Side-chain variants of a minibinder against an archaeal 16S rRNA aminocarboxypropyltransferase

The target is an archaeal 16S rRNA aminocarboxypropyltransferase, an enzyme that modifies ribosomal RNA. Its sequence, which may represent one domain, is: MIPVIIYDKCQCDPKKCTAKRMLKFGLGREAKTLGAIPSGSIVLSPFSDRALSPADIGHAHKGLVVMDLTWTNIDEFPRLRRVEERALPYLLASNPINWGRPMELNSAEAVMAALIILGQREQAETFMGRFNWAPEFMRLNGAMLDDYSKAKDSTEVVRIQNEYIESVTGGNSGSDDSSDRESRQSSSS

The starting minibinder has the sequence: RREAINELIRYLLKVKGFRRYSYIYRLVRHAKDEESLRKGLREYFSDEQVEKLVRIWRKIKAQ

Backbone model:
Amino acid sequence: MIPVIIYDKCQCDPKKCTAKRMLKFGLGREAKTLGAIPSGSIVLSPFSDRALSPADIGHAHKGLVVMDLTWTNIDEFPRLRRVEERALPYLLASNPINWGRPMELNSAEAVMAALIILGQREQAETFMGRFNWAPEFMRLNGAMLDDYSKAKDSTEVVRIQNEYIESVTGGNSGSDDSSDRESRQSSSS
Amino acid sequence: RREAINELIRYLLKVKGFRRYSYIYRLVRHAKDEESLRKGLREYFSDEQVEKLVRIWRKIKAQ
């Protein structure tokens, strides 16, 4: 299975922090310093211009890194590390705090999504008994994750993402107007 | 409210595509006030685009 590596400097409540829970359940190992992050690994980062794709599997075998940090200034980001930074494509949070919110995944949701996109579904399934929200995550995101996992590269992941965004946000017309209409209800129950 | 969030997503993709998409989305969603939002957006957007994003942000905060 690919090594899941957790860089956790968040001062969050340990009971709510999914990074700390992943460590507790043995779903990943801790990197206590930036220097402990393996060279050539994938680092999940919202600051990256490149979407994670199945083409990243070679780097992911060196490590799949999640950075659980308090939101900070982008200017403090390390320059030119020997890592491959990737951002996740459009996905919906399934945890009770952020349910249904686009782009608001917690650390465990992010790792689970990344594993699936990288073709590591068997490893991602080890989350199912450890997080009560994991079945719901798959129900909300399963079709998108399946399509992302079949993409050839980052460009195709972005194309797939944009098709999904258009289908779930536009509904039925030019939604660029100034109307304050409520969005369509989610198809999830 | 979700309409405003959808409006944000579509606007960011229209103007910037995937470049810093996750970061900029989170910048808008988590901005505490209008001044800090404008300051953060000026590095990425024209003045006209910043004002559009601030109007969307106001809709989100009104929820």

The site combines target loops around P46–A51, A87–L92 and G100–L105 with a helix face spanning V158–T169. The binder meets it with its first two helices and the loop joining them. All structures and effects on binding described here come from computation rather than measurement. Each mutant is compared with the parent, the best design up to that point.

N6Y/S22I is predicted to bind better than the starting design. In the binder's first helix, N6 rests only against target T169, whereas Y6 also reaches V168 and Y90, hydrogen bonding to the latter. In the second helix, I22 keeps the serine's contact with target P46 and adds M103. Both larger side chains plausibly cover more nonpolar surface, although their contributions cannot be separated. This mutant becomes the parent.

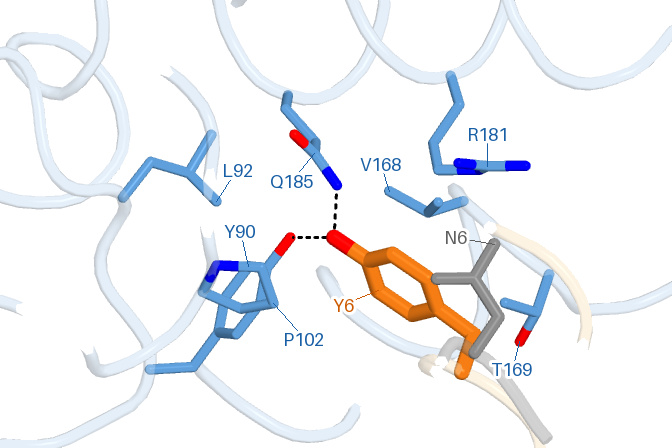
N6Y near target Y90, V168 and T169, with the old side chain gray, the new one orange and target residues blue. Only one of the repeated predictions is pictured each time, with dashes for its possible hydrogen bonds; the text follows the consensus of the predictions, so the two can differ.

L13F/R20E comes out far behind in the prediction, with no reliable bound arrangement. In the parent, L13 only grazes the target helix, while loop residue R20 lies against target F47 and hydrogen bonds to its backbone. Glutamate would bring negative charge near target D49, a possible cause, but the bulkier F13 may also contribute.

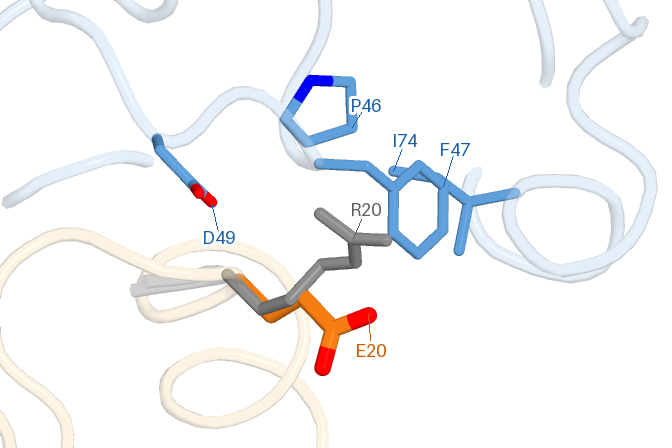
R20E beside target P46, F47 and D49.

For I5L/I22W, the predicted effect is negative. Binder position 5, in the first helix, touches target P102 with either side chain. W22 extends to target A87 and L88 and hydrogen bonds to the L88 backbone, but binder Y25 loses its packing against target P102, and binder H30 its hydrogen bond to target E104. The large indole may gain its contacts at the expense of the rest of the second helix.

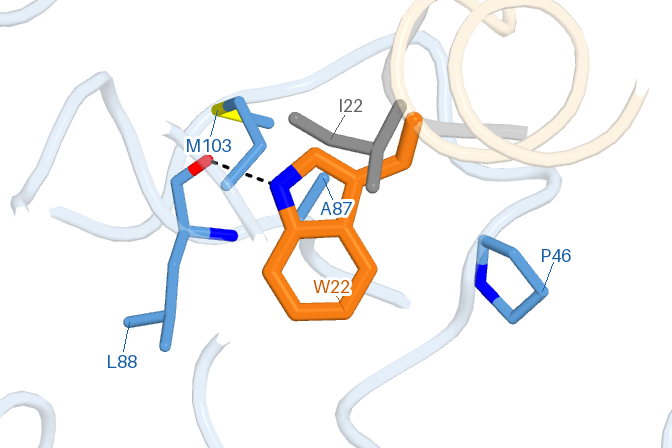
I22W among target P46, A87, L88 and M103.

F18W/Y25F is a much poorer predicted binder and cannot be placed with confidence. The parent's loop residue F18 sits in a pocket that includes target A51, A87, P89 and V158, and its Y25 hydrogen bonds to the backbone of target P102. Tryptophan may overfill the pocket, while phenylalanine at 25 lacks the hydroxyl for that bond.

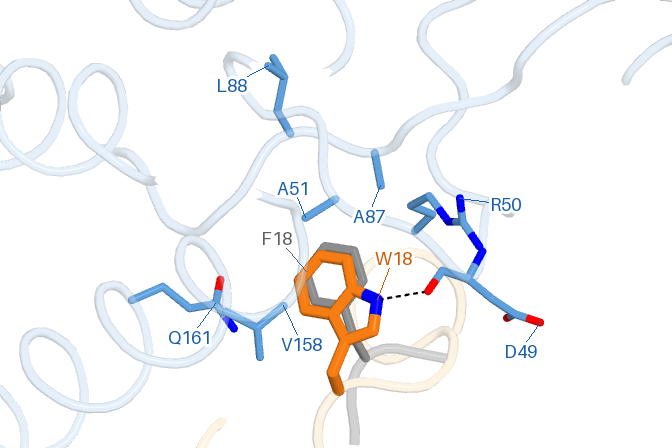
F18W with target D49, A51, A87 and V158.

Y6T/F18S is predicted to bind far worse, and its position on the target is uncertain. Both edits exchange an aromatic ring for a small polar group. Threonine is probably too short to reach target Y90, and serine would leave the pocket around binder position 18 largely empty.

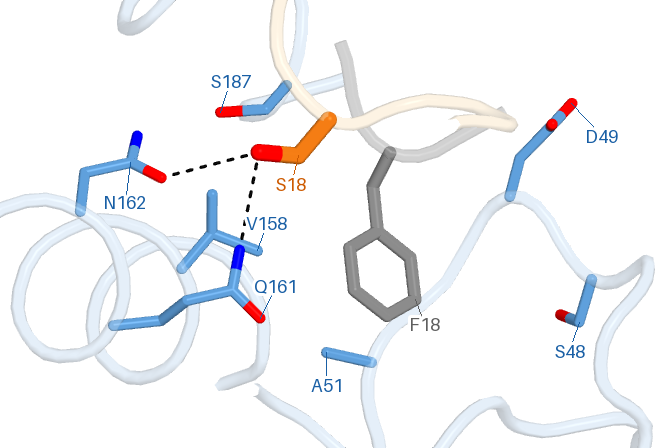
F18S near target D49, A51, V158 and Q161.

I9M/L13Q comes out behind the parent in the prediction. Along the first helix, M9 adds target Y90 and T169 to the isoleucine's contacts with P102, M103 and I165, and Q13 hydrogen bonds to target N162. However, binder Y6 loses its hold on target Y90, and binder R10 its salt bridge to target E166. Methionine may compete with Y6 for the same surface, so that new contacts merely displace useful ones.

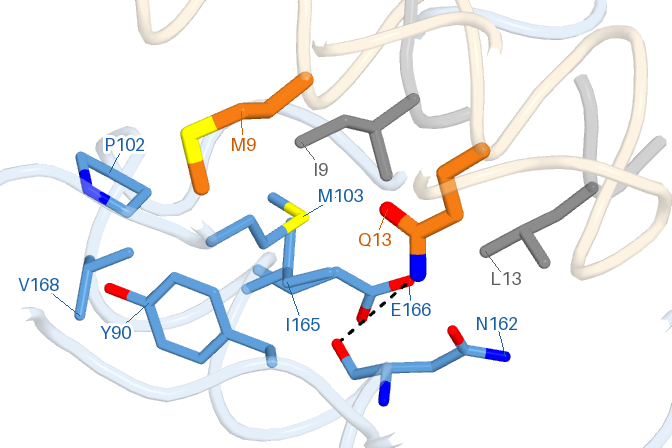
I9M/L13Q facing target Y90, P102, M103, N162 and I165.

Y23L/Y25I is a poorer predicted binder. In the second helix, L23 still touches target P46 and F47 and picks up I74, but gives up W71, N73 and the main-chain hydrogen bond with P46. I25 retains target M103 while losing both packing and hydrogen bonding to P102. New hydrogen bonds from binder Y21 and R29 apparently do not compensate.

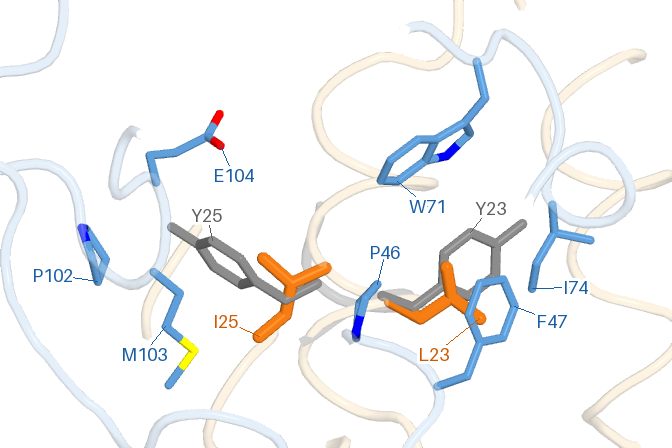
Y23L/Y25I with target P46, F47, P102 and M103.

The predicted effect of I9L/F18I is strongly negative, and no dependable complex emerges. Leucine changes the branching of a side chain fitted between target P102, M103 and I165, while isoleucine replaces the flat ring at binder position 18. Both remain hydrophobic, which suggests that shape matters at one or both positions.

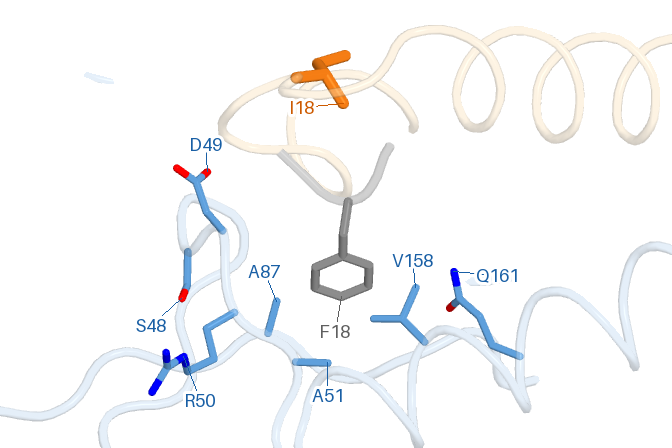
F18I laid onto the parent's pose, near target A51, A87, V158 and Q161.

R2E/R20M leaves predicted binding essentially unchanged. Near the binder's N terminus, R2 only brushes target W99–P102, and E2 makes no lasting contact. M20 loses the hydrogen bond to the target F47 backbone but preserves packing against F47 and its own backbone bond to D49. A positive charge at position 20 therefore seems dispensable. The parent is retained.

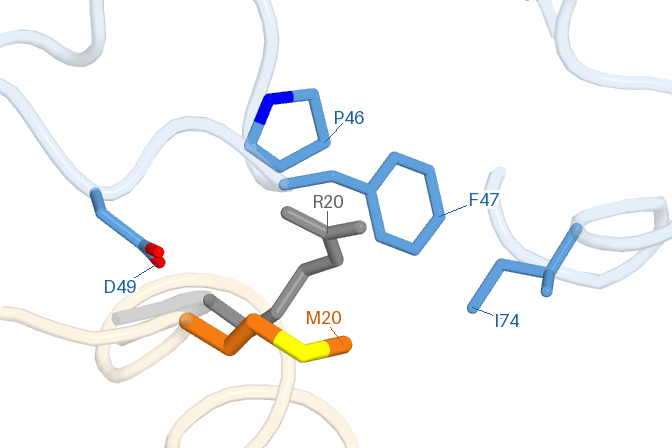
R20M beside target F47 and D49.

R2P/L13E is predicted to bind worse. P2 has no stable contact with the target. E13 gains a hydrogen bond to target N162 but puts its carboxylate close to that of E166. Repulsion may outweigh the new bond, although an effect of proline on the binder itself cannot be excluded.

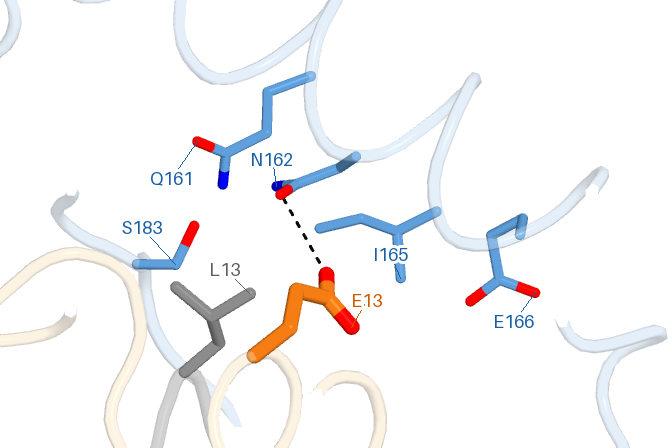
L13E near target N162, I165 and E166.

I9A/R10K falls far behind in the prediction. A9 loses target P102 and M103 and scarcely reaches I165. K10 lies against target I165 and E166 without the arginine's salt bridge, and binder Y6 no longer hydrogen bonds to target Y90. Together the edits appear to loosen the seating of the first helix.

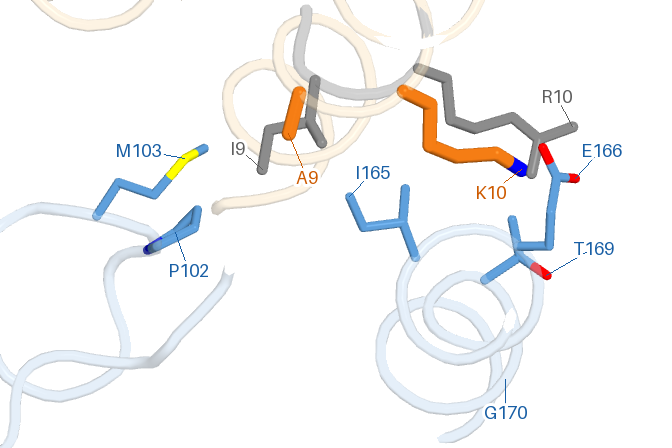
I9A/R10K with target P102, M103, I165 and E166.

With R2E/I22G, the predicted effect is negative. E2 again makes no lasting contact, and G22 has no side chain to pack against target P46 and M103. Binder I9 and F18 also lose target M103 and P89, respectively. Because R2E is tolerated alongside R20M, glycine is the likelier cause, through lost packing or a more flexible helix.

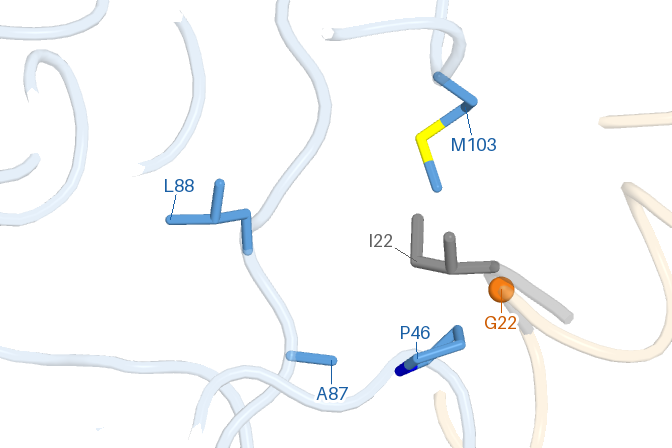
I22G near target P46 and M103.

Y21F/Y23H comes out ahead in the prediction. At the start of the second helix, F21 touches target M103 as the tyrosine does. H23 keeps the main-chain hydrogen bond with target P46 and the contact with F47, but packs less widely than Y23, and binder R26 loses a salt bridge to target E104. These contacts do not explain the gain. Both edits are carried forward in the new parent.

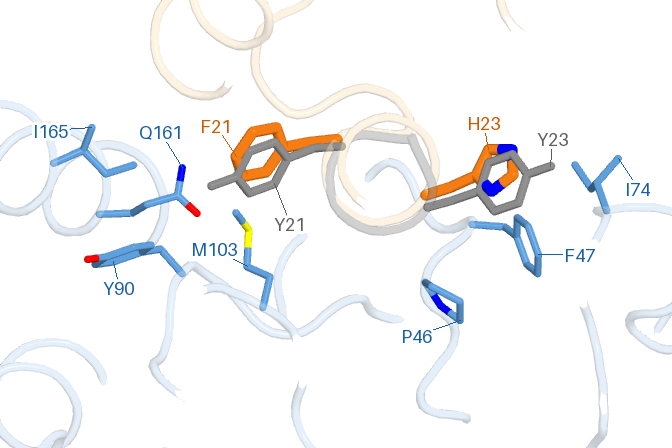
Y21F/Y23H with target P46, F47, I74 and M103.

F18H/R26E is predicted to bind much worse than this parent and yields no trustworthy placement. Histidine puts a smaller, more polar ring into the largely nonpolar pocket. In the second helix, the parent's R26 rests on target W71, and a glutamate there might be repelled by nearby target E104. Either edit could be responsible.

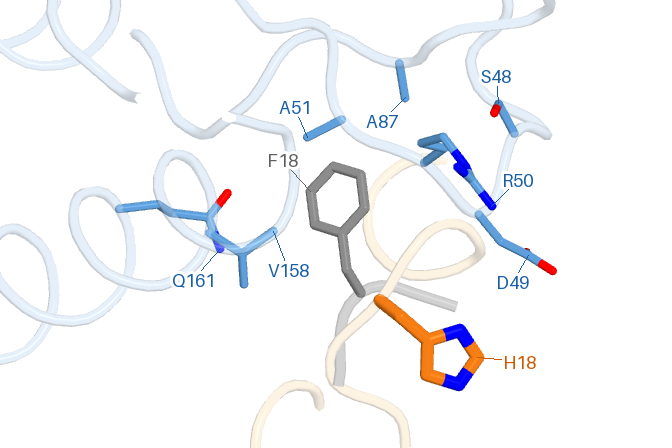
F18H laid onto the parent's pose, among target D49, A51, A87 and V158.

R1Q/F18I is a far poorer predicted binder, again without a well-defined complex. The parent's terminal R1 has no persistent target contact, so suspicion falls on the loss of the F18 ring. The similar result for I9L/F18I supports that reading.

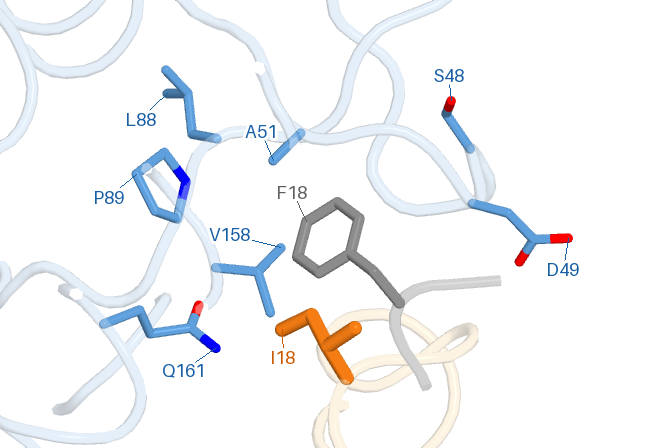
F18I near target A51, P89, V158 and Q161.

For R1H/R26V, the predicted effect is strongly negative, and the bound arrangement is unresolved. Since binder R1 does not steadily engage the target, R26V is the more probable cause. Valine may be too short to reach target W71, and its branched side chain is less suited to a helix.

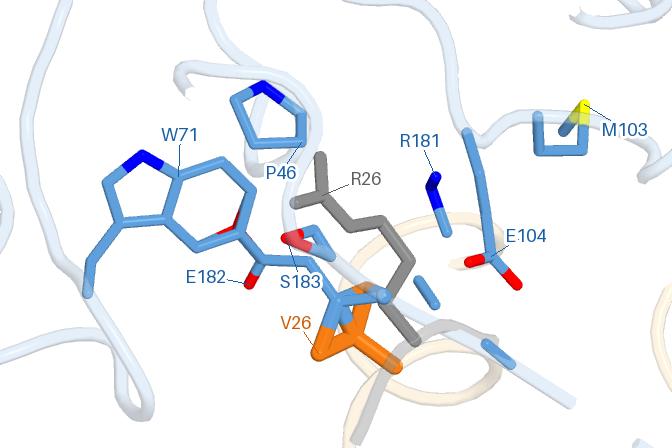
R26V with target W71, M103 and E104.

Y6V/R26M comes out far behind in the prediction, with no credible binding geometry. Valine cannot reproduce the hydrogen bond from binder Y6 to target Y90. Methionine keeps much of the length of binder R26 but lacks its charge and hydrogen-bond donors. The two losses cannot be told apart.

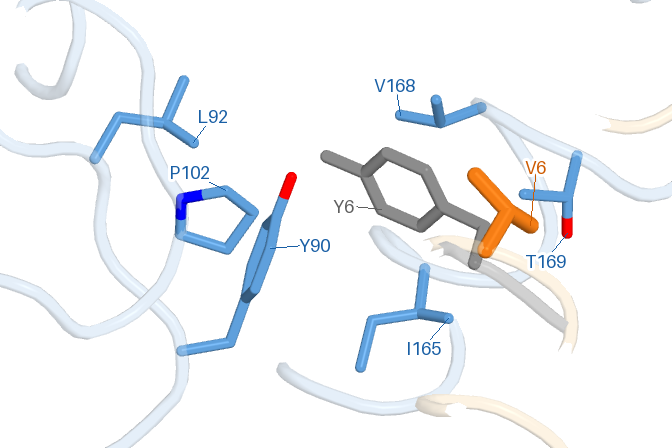
Y6V laid onto the parent's pose, near target Y90, V168 and T169.

R2F/L13I is predicted to bind better. F2 only skims target G100, where the parent's R2 has no steady contact. I13 settles against target N162 and I165, which leucine barely reaches. Closer packing on the target helix is a plausible explanation, though neither edit is tested alone. Both are kept.

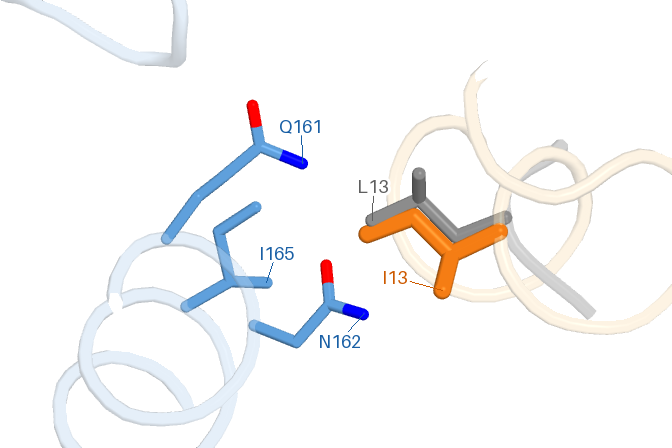
L13I against target Q161, N162 and I165.

The best design overall carries R2F/N6Y/L13I/Y21F/S22I/Y23H. It is predicted to bind far better than the starting design, with a confidently modelled interface. Its sequence is: RFEAIYELIRYLIKVKGFRRFIHIYRLVRHAKDEESLRKGLREYFSDEQVEKLVRIWRKIKAQ

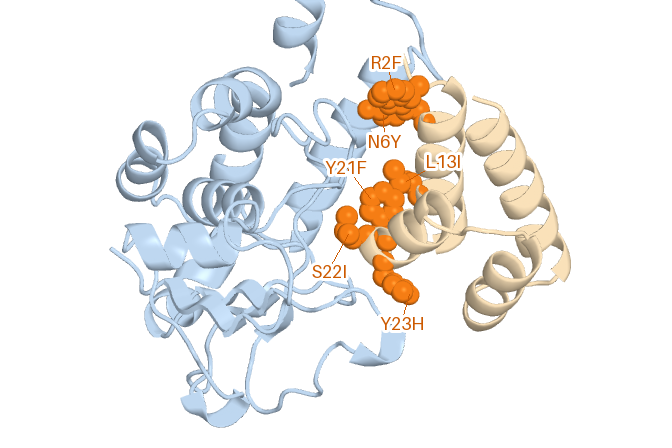
The final complex, with the target pale blue, the binder pale orange and side chains that differ from the start as orange spheres.

Against this target, the predictions favor closely fitted nonpolar side chains supported by well-placed polar contacts. In the binder's loop, they favor phenylalanine at 18 for the pocket lined by target A51, A87, P89 and V158. Every mutant replacing it fares far worse, although each carries a second edit. Position 20 accepts arginine or methionine against target F47. In the first helix, the preferred set is Y6 reaching target Y90, I9 bridging target P102, M103 and I165, R10 pairing with target E166, and I13 against target N162 and I165.

In the second helix, the predictions favor F21 on target M103, a medium-sized hydrophobe such as I22 between target P46 and M103, H23 on target F47, and Y25 bonding to the target P102 backbone. They also favor keeping R26, which hydrogen bonds to the target M103 backbone in the final design. They argue against acidic residues at binder positions 13, 20 and 26, near the target's own carboxylates, against smaller side chains at 6 and 9, and against either glycine or tryptophan at 22.